# A two-helix minibinder on a peptidase M15C domain

The starting design is a 64-residue minibinder that lays two helices, joined by a short loop, against a peptidase M15C domain-containing protein. Every structure and outcome here is computed, and none comes from a binding measurement.

Target: MSLNREQAAFLQHVAELIRKAPEYGLLLTAGELYRTPEQQALHIKNGRSKTMNSRHLDRMAVDLNFFEIGPDHSLKLVYDGDGVRRLGAFWESLDPANRWGGNWSSFKDTPHFERGKSPGSPSAVA

Starting binder: MPDFTNLSDEQLDRVFQSYIALRKLIAQARRMGMSGVEALEEVAREMARKISEGVQKSEERKAR

The predicted pose of the binder on its target:
């Protein structure tokens, strides 16, 4: 799949994620599509990312924040919960290439949603 | 997407900030030359319409 088609699929899936979130009791706020090397280094220093090869650098990752919608329509920032986990599972159900950071066993990153090439597929360089 | 017609002004402001963040994401994707930005624009238009409806309903409640 060409880079253009991968980008279009990624942005289509992000749009679906934003639209889906309220069905799980959440409102998404957008974060960052691309991180500079300096921001990525800060994430590594703070333990949020283990590598400079984050998919944010490849324009195929986004950080999102979750607000839980309460029964009185109140909004509370959350980092986990049933709604967040259902949304992460939804993201991964859209395509085998989609990965939600909340499923990472050694470095859990629930705001992180990415799309990469299949495992074992090199970047455009390899 | 649910409707926002029962939201308070504070809740509507939060939703509006979410919409603004989405517009910033769209602008970033355009600056990066990414294909497929239109999918985000469709969501943004839907969110804007629902916010406008929510604001209108809030103003109607105040005018009561």
């Amino acid at each position: 799949m060409s880079l253009n088609r991968e980008q279009a699929a990624f942005l289509q899936h992000v749009a679906e994620l934003i639209r889906k979130a309220p069905e799980y009791g959440l409102l998404l706020t957008a974060g960052e599509l691309y991180r500079t090397p300096e921001q990525q280094a800060l994430h590594i220093k703070n333990g949020r990312s283990k590598t400079m090869n984050s998919r944010h650098l490849d324009r195929m990752a986004v950080d999102l924040n979750f607000f839980e919608i309460g029964p009185d329509h109140s909004l509370k920032l959350v980092y986990d919960g049933d709604g967040v986990r259902r949304l992460g599972a939804f993201w991964e159900s859209l395509d085998p290439a989609n990965r939600w950071g909340g499923n990472w066993s050694s470095f859990k990153d629930t705001p992180h949603f990415e799309r990469g090439k299949s495992p074992g597929s090199p970047s455009a360089v390899a | 997407m649910p409707d926002f017609t029962n939201l308070s002004d504070e809740q509507l402001d939060r939703v509006f900030q979410s919409y603004i963040a989405l517009r910033k994401l769209i602008a970033q994707a355009r600056r990066m030359g990414m294909s497929g930005v239109e999918a985000l624009e469709e969501v943004a238009r839907e969110m804007a319409r629902k916010i406008s409806e929510g604001v209108q309903k809030s103003e109607e409640r105040k005018a009561r």

The binder's first helix follows the target's strands, with L25 resting on target A30, L33 and V62. The loop and second helix cover a target helix running from about N4 to P22, while the binder's N-terminal stretch reaches target P22 and H73. Each step edits the best design so far, called the parent.

## The second helix and the connecting loop

Is L40->F a gain, a loss or neutral for binding? A large predicted loss. Binder L40 sits against V14 and A15 on the target helix, and with phenylalanine there, no reliable complex emerges. Both side chains are hydrophobic, so the likely trouble is shape: a rigid ring may not fit where leucine does.

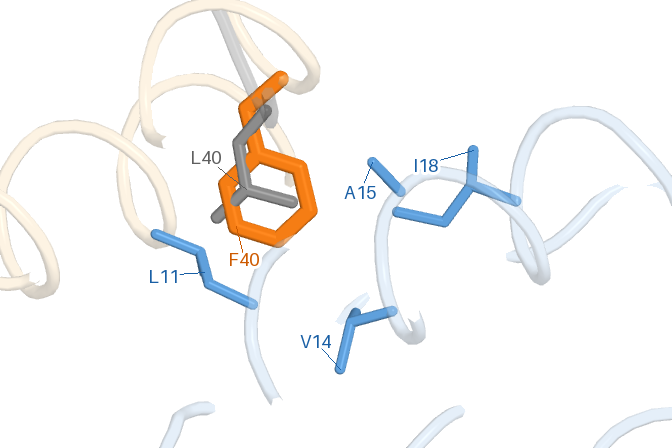
L40->F beside target L11, V14, A15 and I18, with the old side chain in gray, the new one in orange and target residues in blue. Throughout, dashed lines are the polar contacts of just the one model drawn; the description keeps to bonds found in a majority of the models.

How does binding fare with A29->G and S35->E? It is predicted to weaken. In the first helix, A29 grazes target L11 and L33, and glycine keeps only the L33 contact. In the loop, E35 preserves serine's backbone hydrogen bonds to target Q7 and A8 and adds packing on A8. Elsewhere, binder S18 leaves target L27, and binder M32 leaves target Y34. Glycine may loosen the helix, though this step cannot separate the edits.

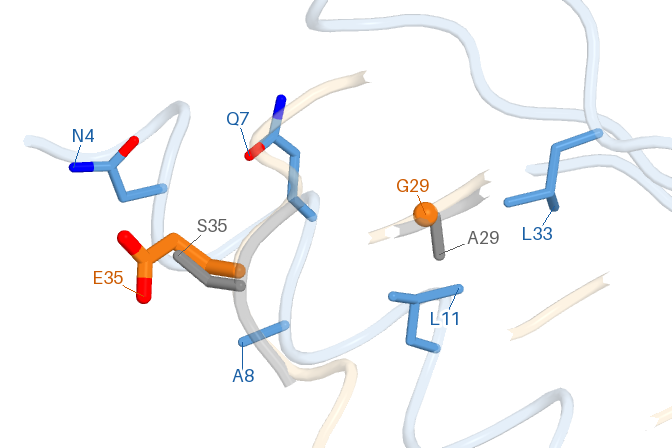
S35->E and A29->G with target N4, Q7, A8, L11 and L33.

Is the variant with N6->S and M34->G worse than the parent? Yes, far worse in the prediction, with no dependable placement on the target. N6, near the binder's N-terminus, only brushes target H73, whereas M34 reaches from the loop to target Q7, L11, L33 and R59. Removing that long hydrophobic side chain is the likelier cause, although it is not tested alone.

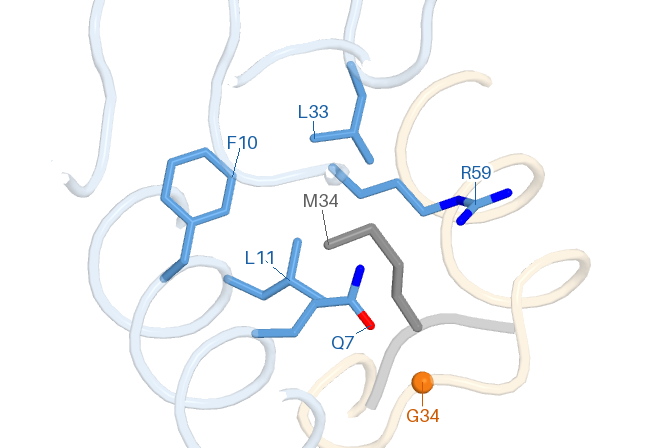
M34->G among target Q7, F10, L11, L33 and R59.

## The N-terminus and the helical faces

Should M1->Y and A29->T go forward for affinity maturation? No, together they lower predicted binding. At the binder's tip, tyrosine trades a faint contact with target R19 for packing on P22, and T29 settles against target L11. However, binder A21 loses target A30, and binder Q28 and S35 lose hydrogen bonds to target L33 and Q7. Threonine's branched side chain is a poor helix former and may disturb the neighbouring contacts.

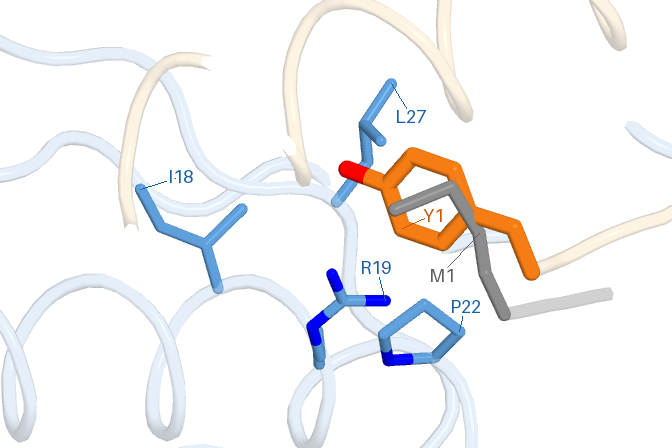
M1->Y near target I18, R19, P22 and L27.

Do A21->W and L40->I amount to a gain, a loss or neither? A large computed loss, leaving no credible pose. In the parent, A21 of the first helix lies on target A30, and L40 on V14 and A15. Tryptophan may crowd the strand, while isoleucine moves leucine's branch closer to the backbone. Either could spoil the fit.

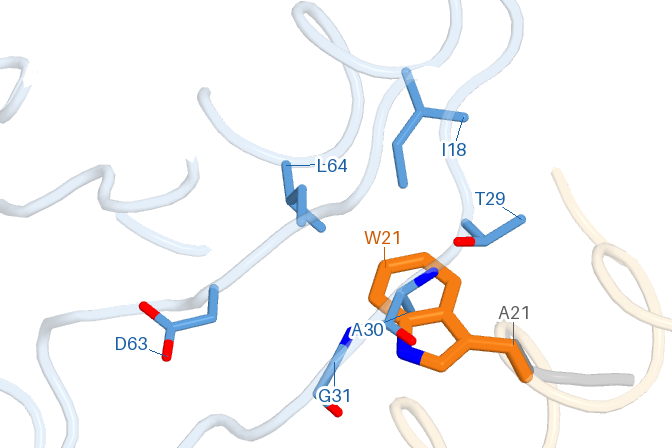
A21->W laid onto the parent's pose, with target I18, T29, A30, G31, D63 and L64.

What becomes of binding with A29->P and E46->A? It is predicted to be severely impaired, and the binder finds no convincing position. Proline lacks the backbone NH that a helix needs, and here it replaces an alanine next to target L11 and L33. Alanine at position 46 also removes the second helix's salt bridge to target R19. Both edits are plausible causes.

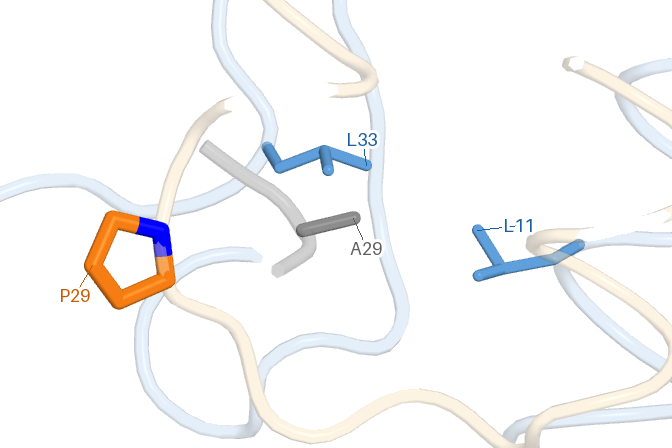
A29->P laid onto the parent's pose, beside target L11 and L33.

Does E46->K bind less well than the parent? Yes, according to the prediction. The salt bridge to target R19 disappears, and lysine finds no lasting partner. A new hydrogen bond from binder S35 to target N4 does not make up for it. This lone edit suggests that a negative charge suits the spot facing the arginine.

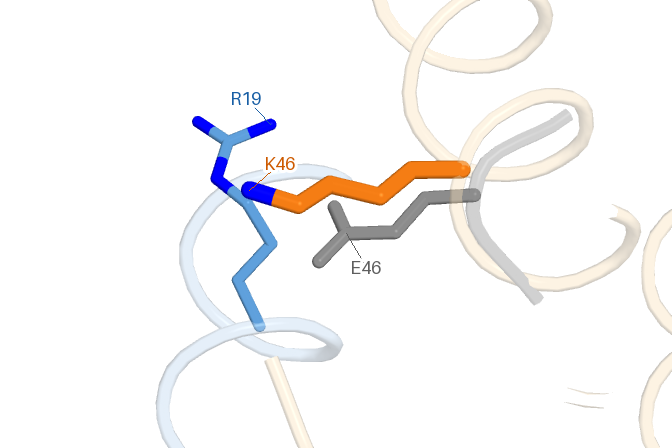
E46->K opposite target R19.

Are A29->L and E42->Q worth taking forward? No, predicted binding falls sharply. L29 packs against target L11 and L33, which alanine only skims, while position 42 in the second helix stays marginal to target R19. Yet binder S18, A21 and Q28 lose contacts with target L27, A30 and L33, respectively. The larger leucine may lever the first helix off the strands, though the lost charge at 42 could also matter.

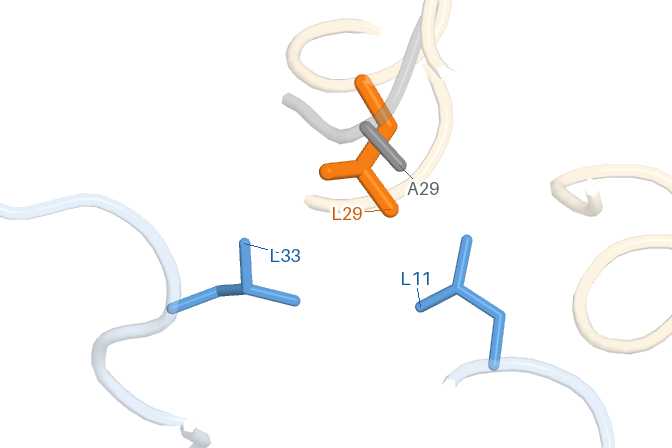
A29->L against target L11 and L33.

## The rim of the interface

Does M47->Q count as a gain, a loss or neutral? A predicted gain, and the variant becomes the parent. Both methionine and glutamine at this second-helix position make only glancing contact with target I18. Farther away, binder S18 gains a hydrogen bond to target T29, and binder M32 stops packing on target Y34 and R59. A polar side chain may suit this edge, but the local contacts do not explain the gain.

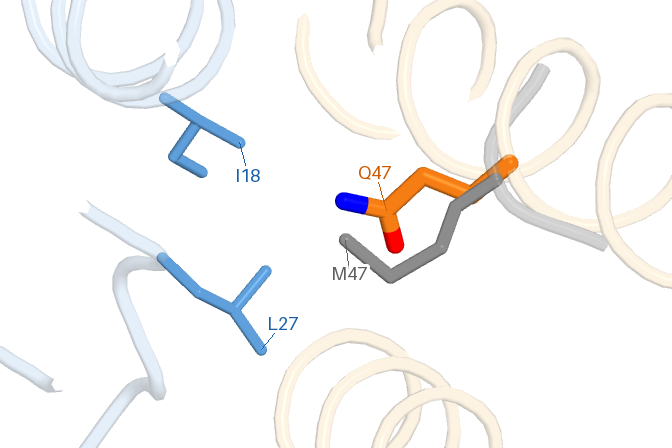
M47->Q near target I18 and L27.

What do L7->F and Q11->T do to binding? They improve it in the prediction, and both are carried forward. In the N-terminal loop, F7 packs on target H73 as leucine did, now offering an aromatic ring to the histidine. In the first helix, Q11 hydrogen-bonds to the backbone of target D72 and packs on H73; T11 instead bonds to the H73 backbone and packs on L75. Binder N6 also gains a backbone hydrogen bond to H73. The shorter threonine may let this end sit closer, but the credit belongs to the pair.

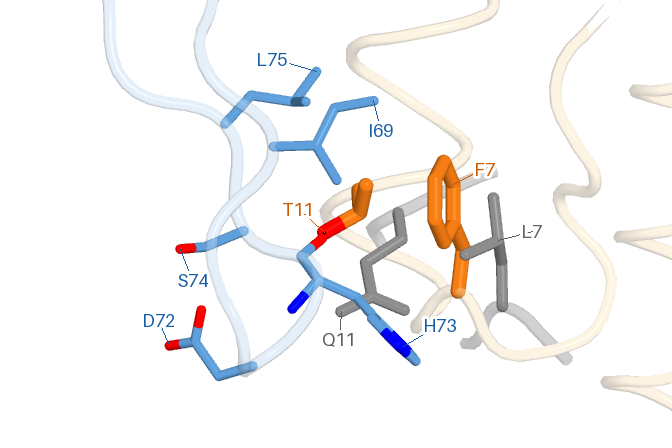
Q11->T and L7->F with target I69, D72, H73, S74 and L75.

## The middle of the interface

Does the variant with L25->F and L40->Q fall behind the parent? Yes, far behind in predicted binding, with no trustworthy complex. Binder L25 covers target A30, L33 and V62, and L40 covers V14 and A15. One hydrophobic patch now meets a bulkier ring and the other a polar amide, so both may be poorly matched.

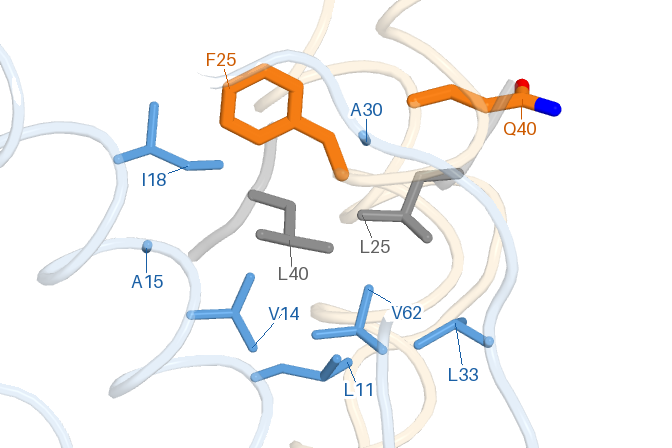
L40->Q and L25->F laid onto the parent's pose, with target L11, V14, A15, I18, A30, L33 and V62.

Do A21->P and E46->R belong in the next round? No, they are expected to undermine binding badly, and no firm pose is found. A21 now lies lightly against target T29 and A30, and proline there probably distorts the first helix. Arginine at 46 replaces the salt bridge with a like charge facing target R19.

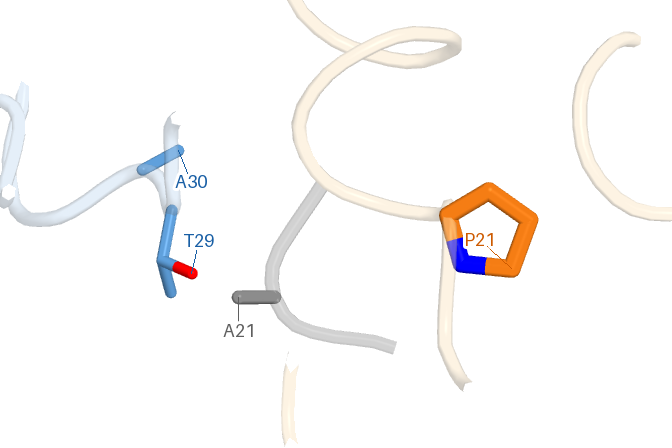
A21->P laid onto the parent's pose, beside target T29 and A30.

Is L25->G a gain, a loss or neutral? A large modelled loss. Glycine gives up leucine's packing on target A30, L33 and V62, keeping just a trace of contact with L33. Binder N6, S18 and Q28 lose hydrogen bonds to target H73, T29 and L33, and new contacts from binder R14 and M32 do not compensate. The leucine appears to anchor the first helix, and glycine may also make that helix less stable.

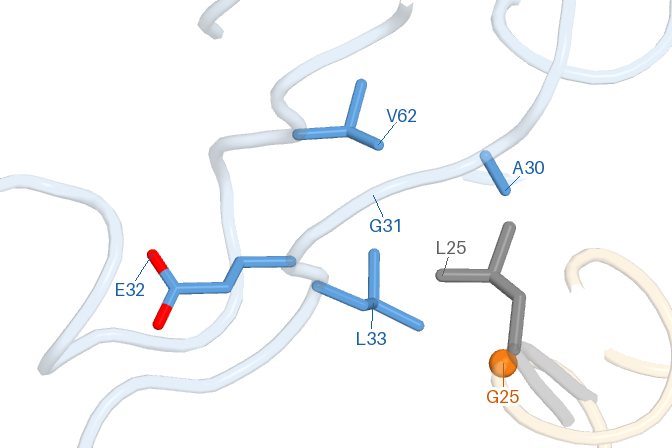
L25->G with target A30, G31, E32, L33 and V62.

## The loops and their neighbours

How does binding respond to R14->W and G36->Y? It is predicted to drop steeply, with no settled binding mode. R14 in the first helix lightly touches target F67 and L75, and G36 in the connecting loop skims A8 and L11. Large rings may not fit these spots, and the turn may need glycine's flexibility. The contacts do not show which matters more.

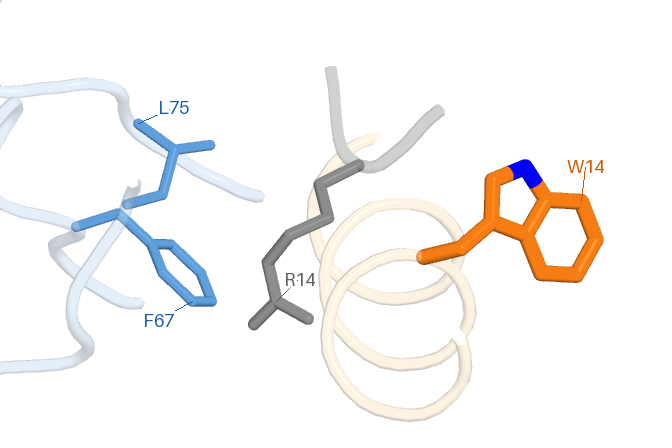
R14->W laid onto the parent's pose, near target F67 and L75.

Is the variant with N6->D and S35->E any worse than the parent? No, their predicted binding is comparable, and the parent stays. D6 keeps the contacts with target H73, and E35 keeps those with N4, Q7 and A8. The hydrogen bonds run through the binder's backbone, which probably explains the tolerance. This also points toward A29->G as the cause of the earlier loss alongside S35->E, though the parent has since changed.

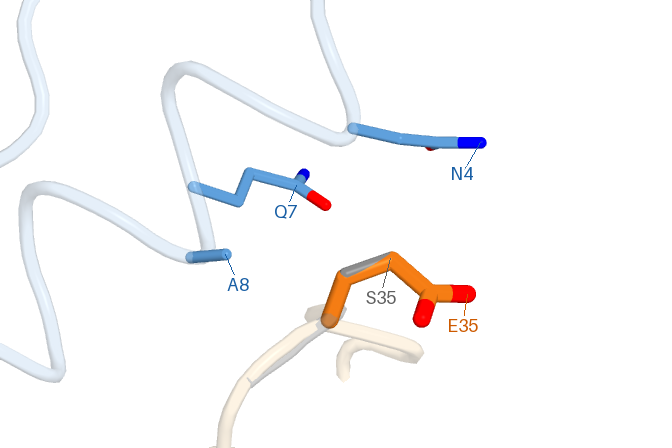
S35->E beside target N4, Q7 and A8.

Should P2->W and A21->K be kept for affinity maturation? Yes, together they raise predicted binding and are carried forward. In the N-terminal loop, proline touches target P22, while tryptophan spreads over both I18 and P22. K21 packs on target T29, which alanine scarcely reaches. Binder M1 gains packing on target R19, and binder R14 bonds to the target L75 backbone, though binder T11 loses its bond to H73. The broad ring may cover more hydrophobic surface, and flexible lysine may fit where tryptophan or proline would not, but neither edit is tested alone.

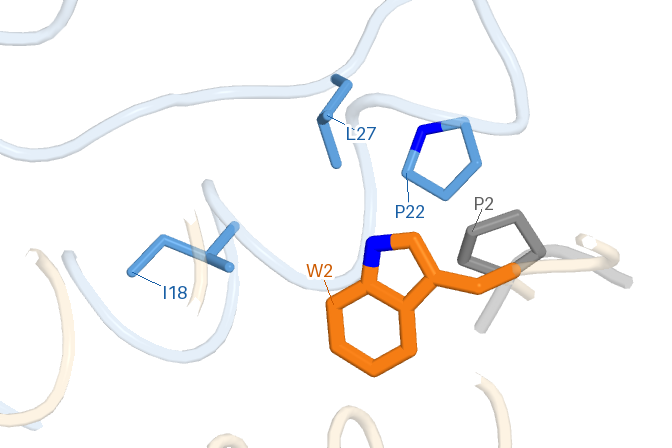
P2->W with target I18, P22 and L27.

## What the target asks of a binder

The best design carries P2->W, L7->F, Q11->T, A21->K and M47->Q. Its modelled interface is confident, and it is predicted to bind far better than the start.

Final binder: MWDFTNFSDETLDRVFQSYIKLRKLIAQARRMGMSGVEALEEVAREQARKISEGVQKSEERKAR

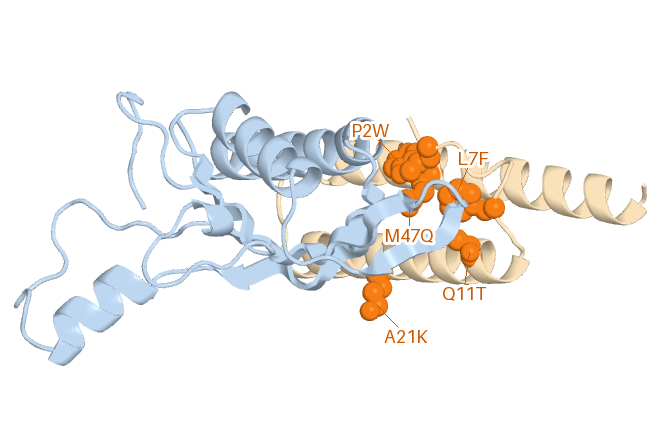
The final complex, with the target in pale blue, the binder in pale orange and side chains that differ from the start as orange spheres.

The predictions favor leucine at binder position 25, over target A30, L33 and V62, and at 40, over V14 and A15. They also favor glutamate at 46, facing target R19. Single edits support each of these choices. Paired edits suggest keeping methionine at 34, against target Q7 and L11, and a small alanine at 29.

The predicted gains come mostly around the rim: glutamine at 47, phenylalanine at 7 with threonine at 11 near target H73 and L75, and tryptophan at 2 over I18 and P22 together with lysine at 21 on T29. Binder positions 6 and 35 appear to tolerate acidic side chains.

The predictions argue against a ring at 40, an emptied position 25 and a positive charge at 46. Less directly, they disfavor proline or glycine within the first helix, and large aromatics at 14, 21, 25 or 36, each tried only alongside another edit.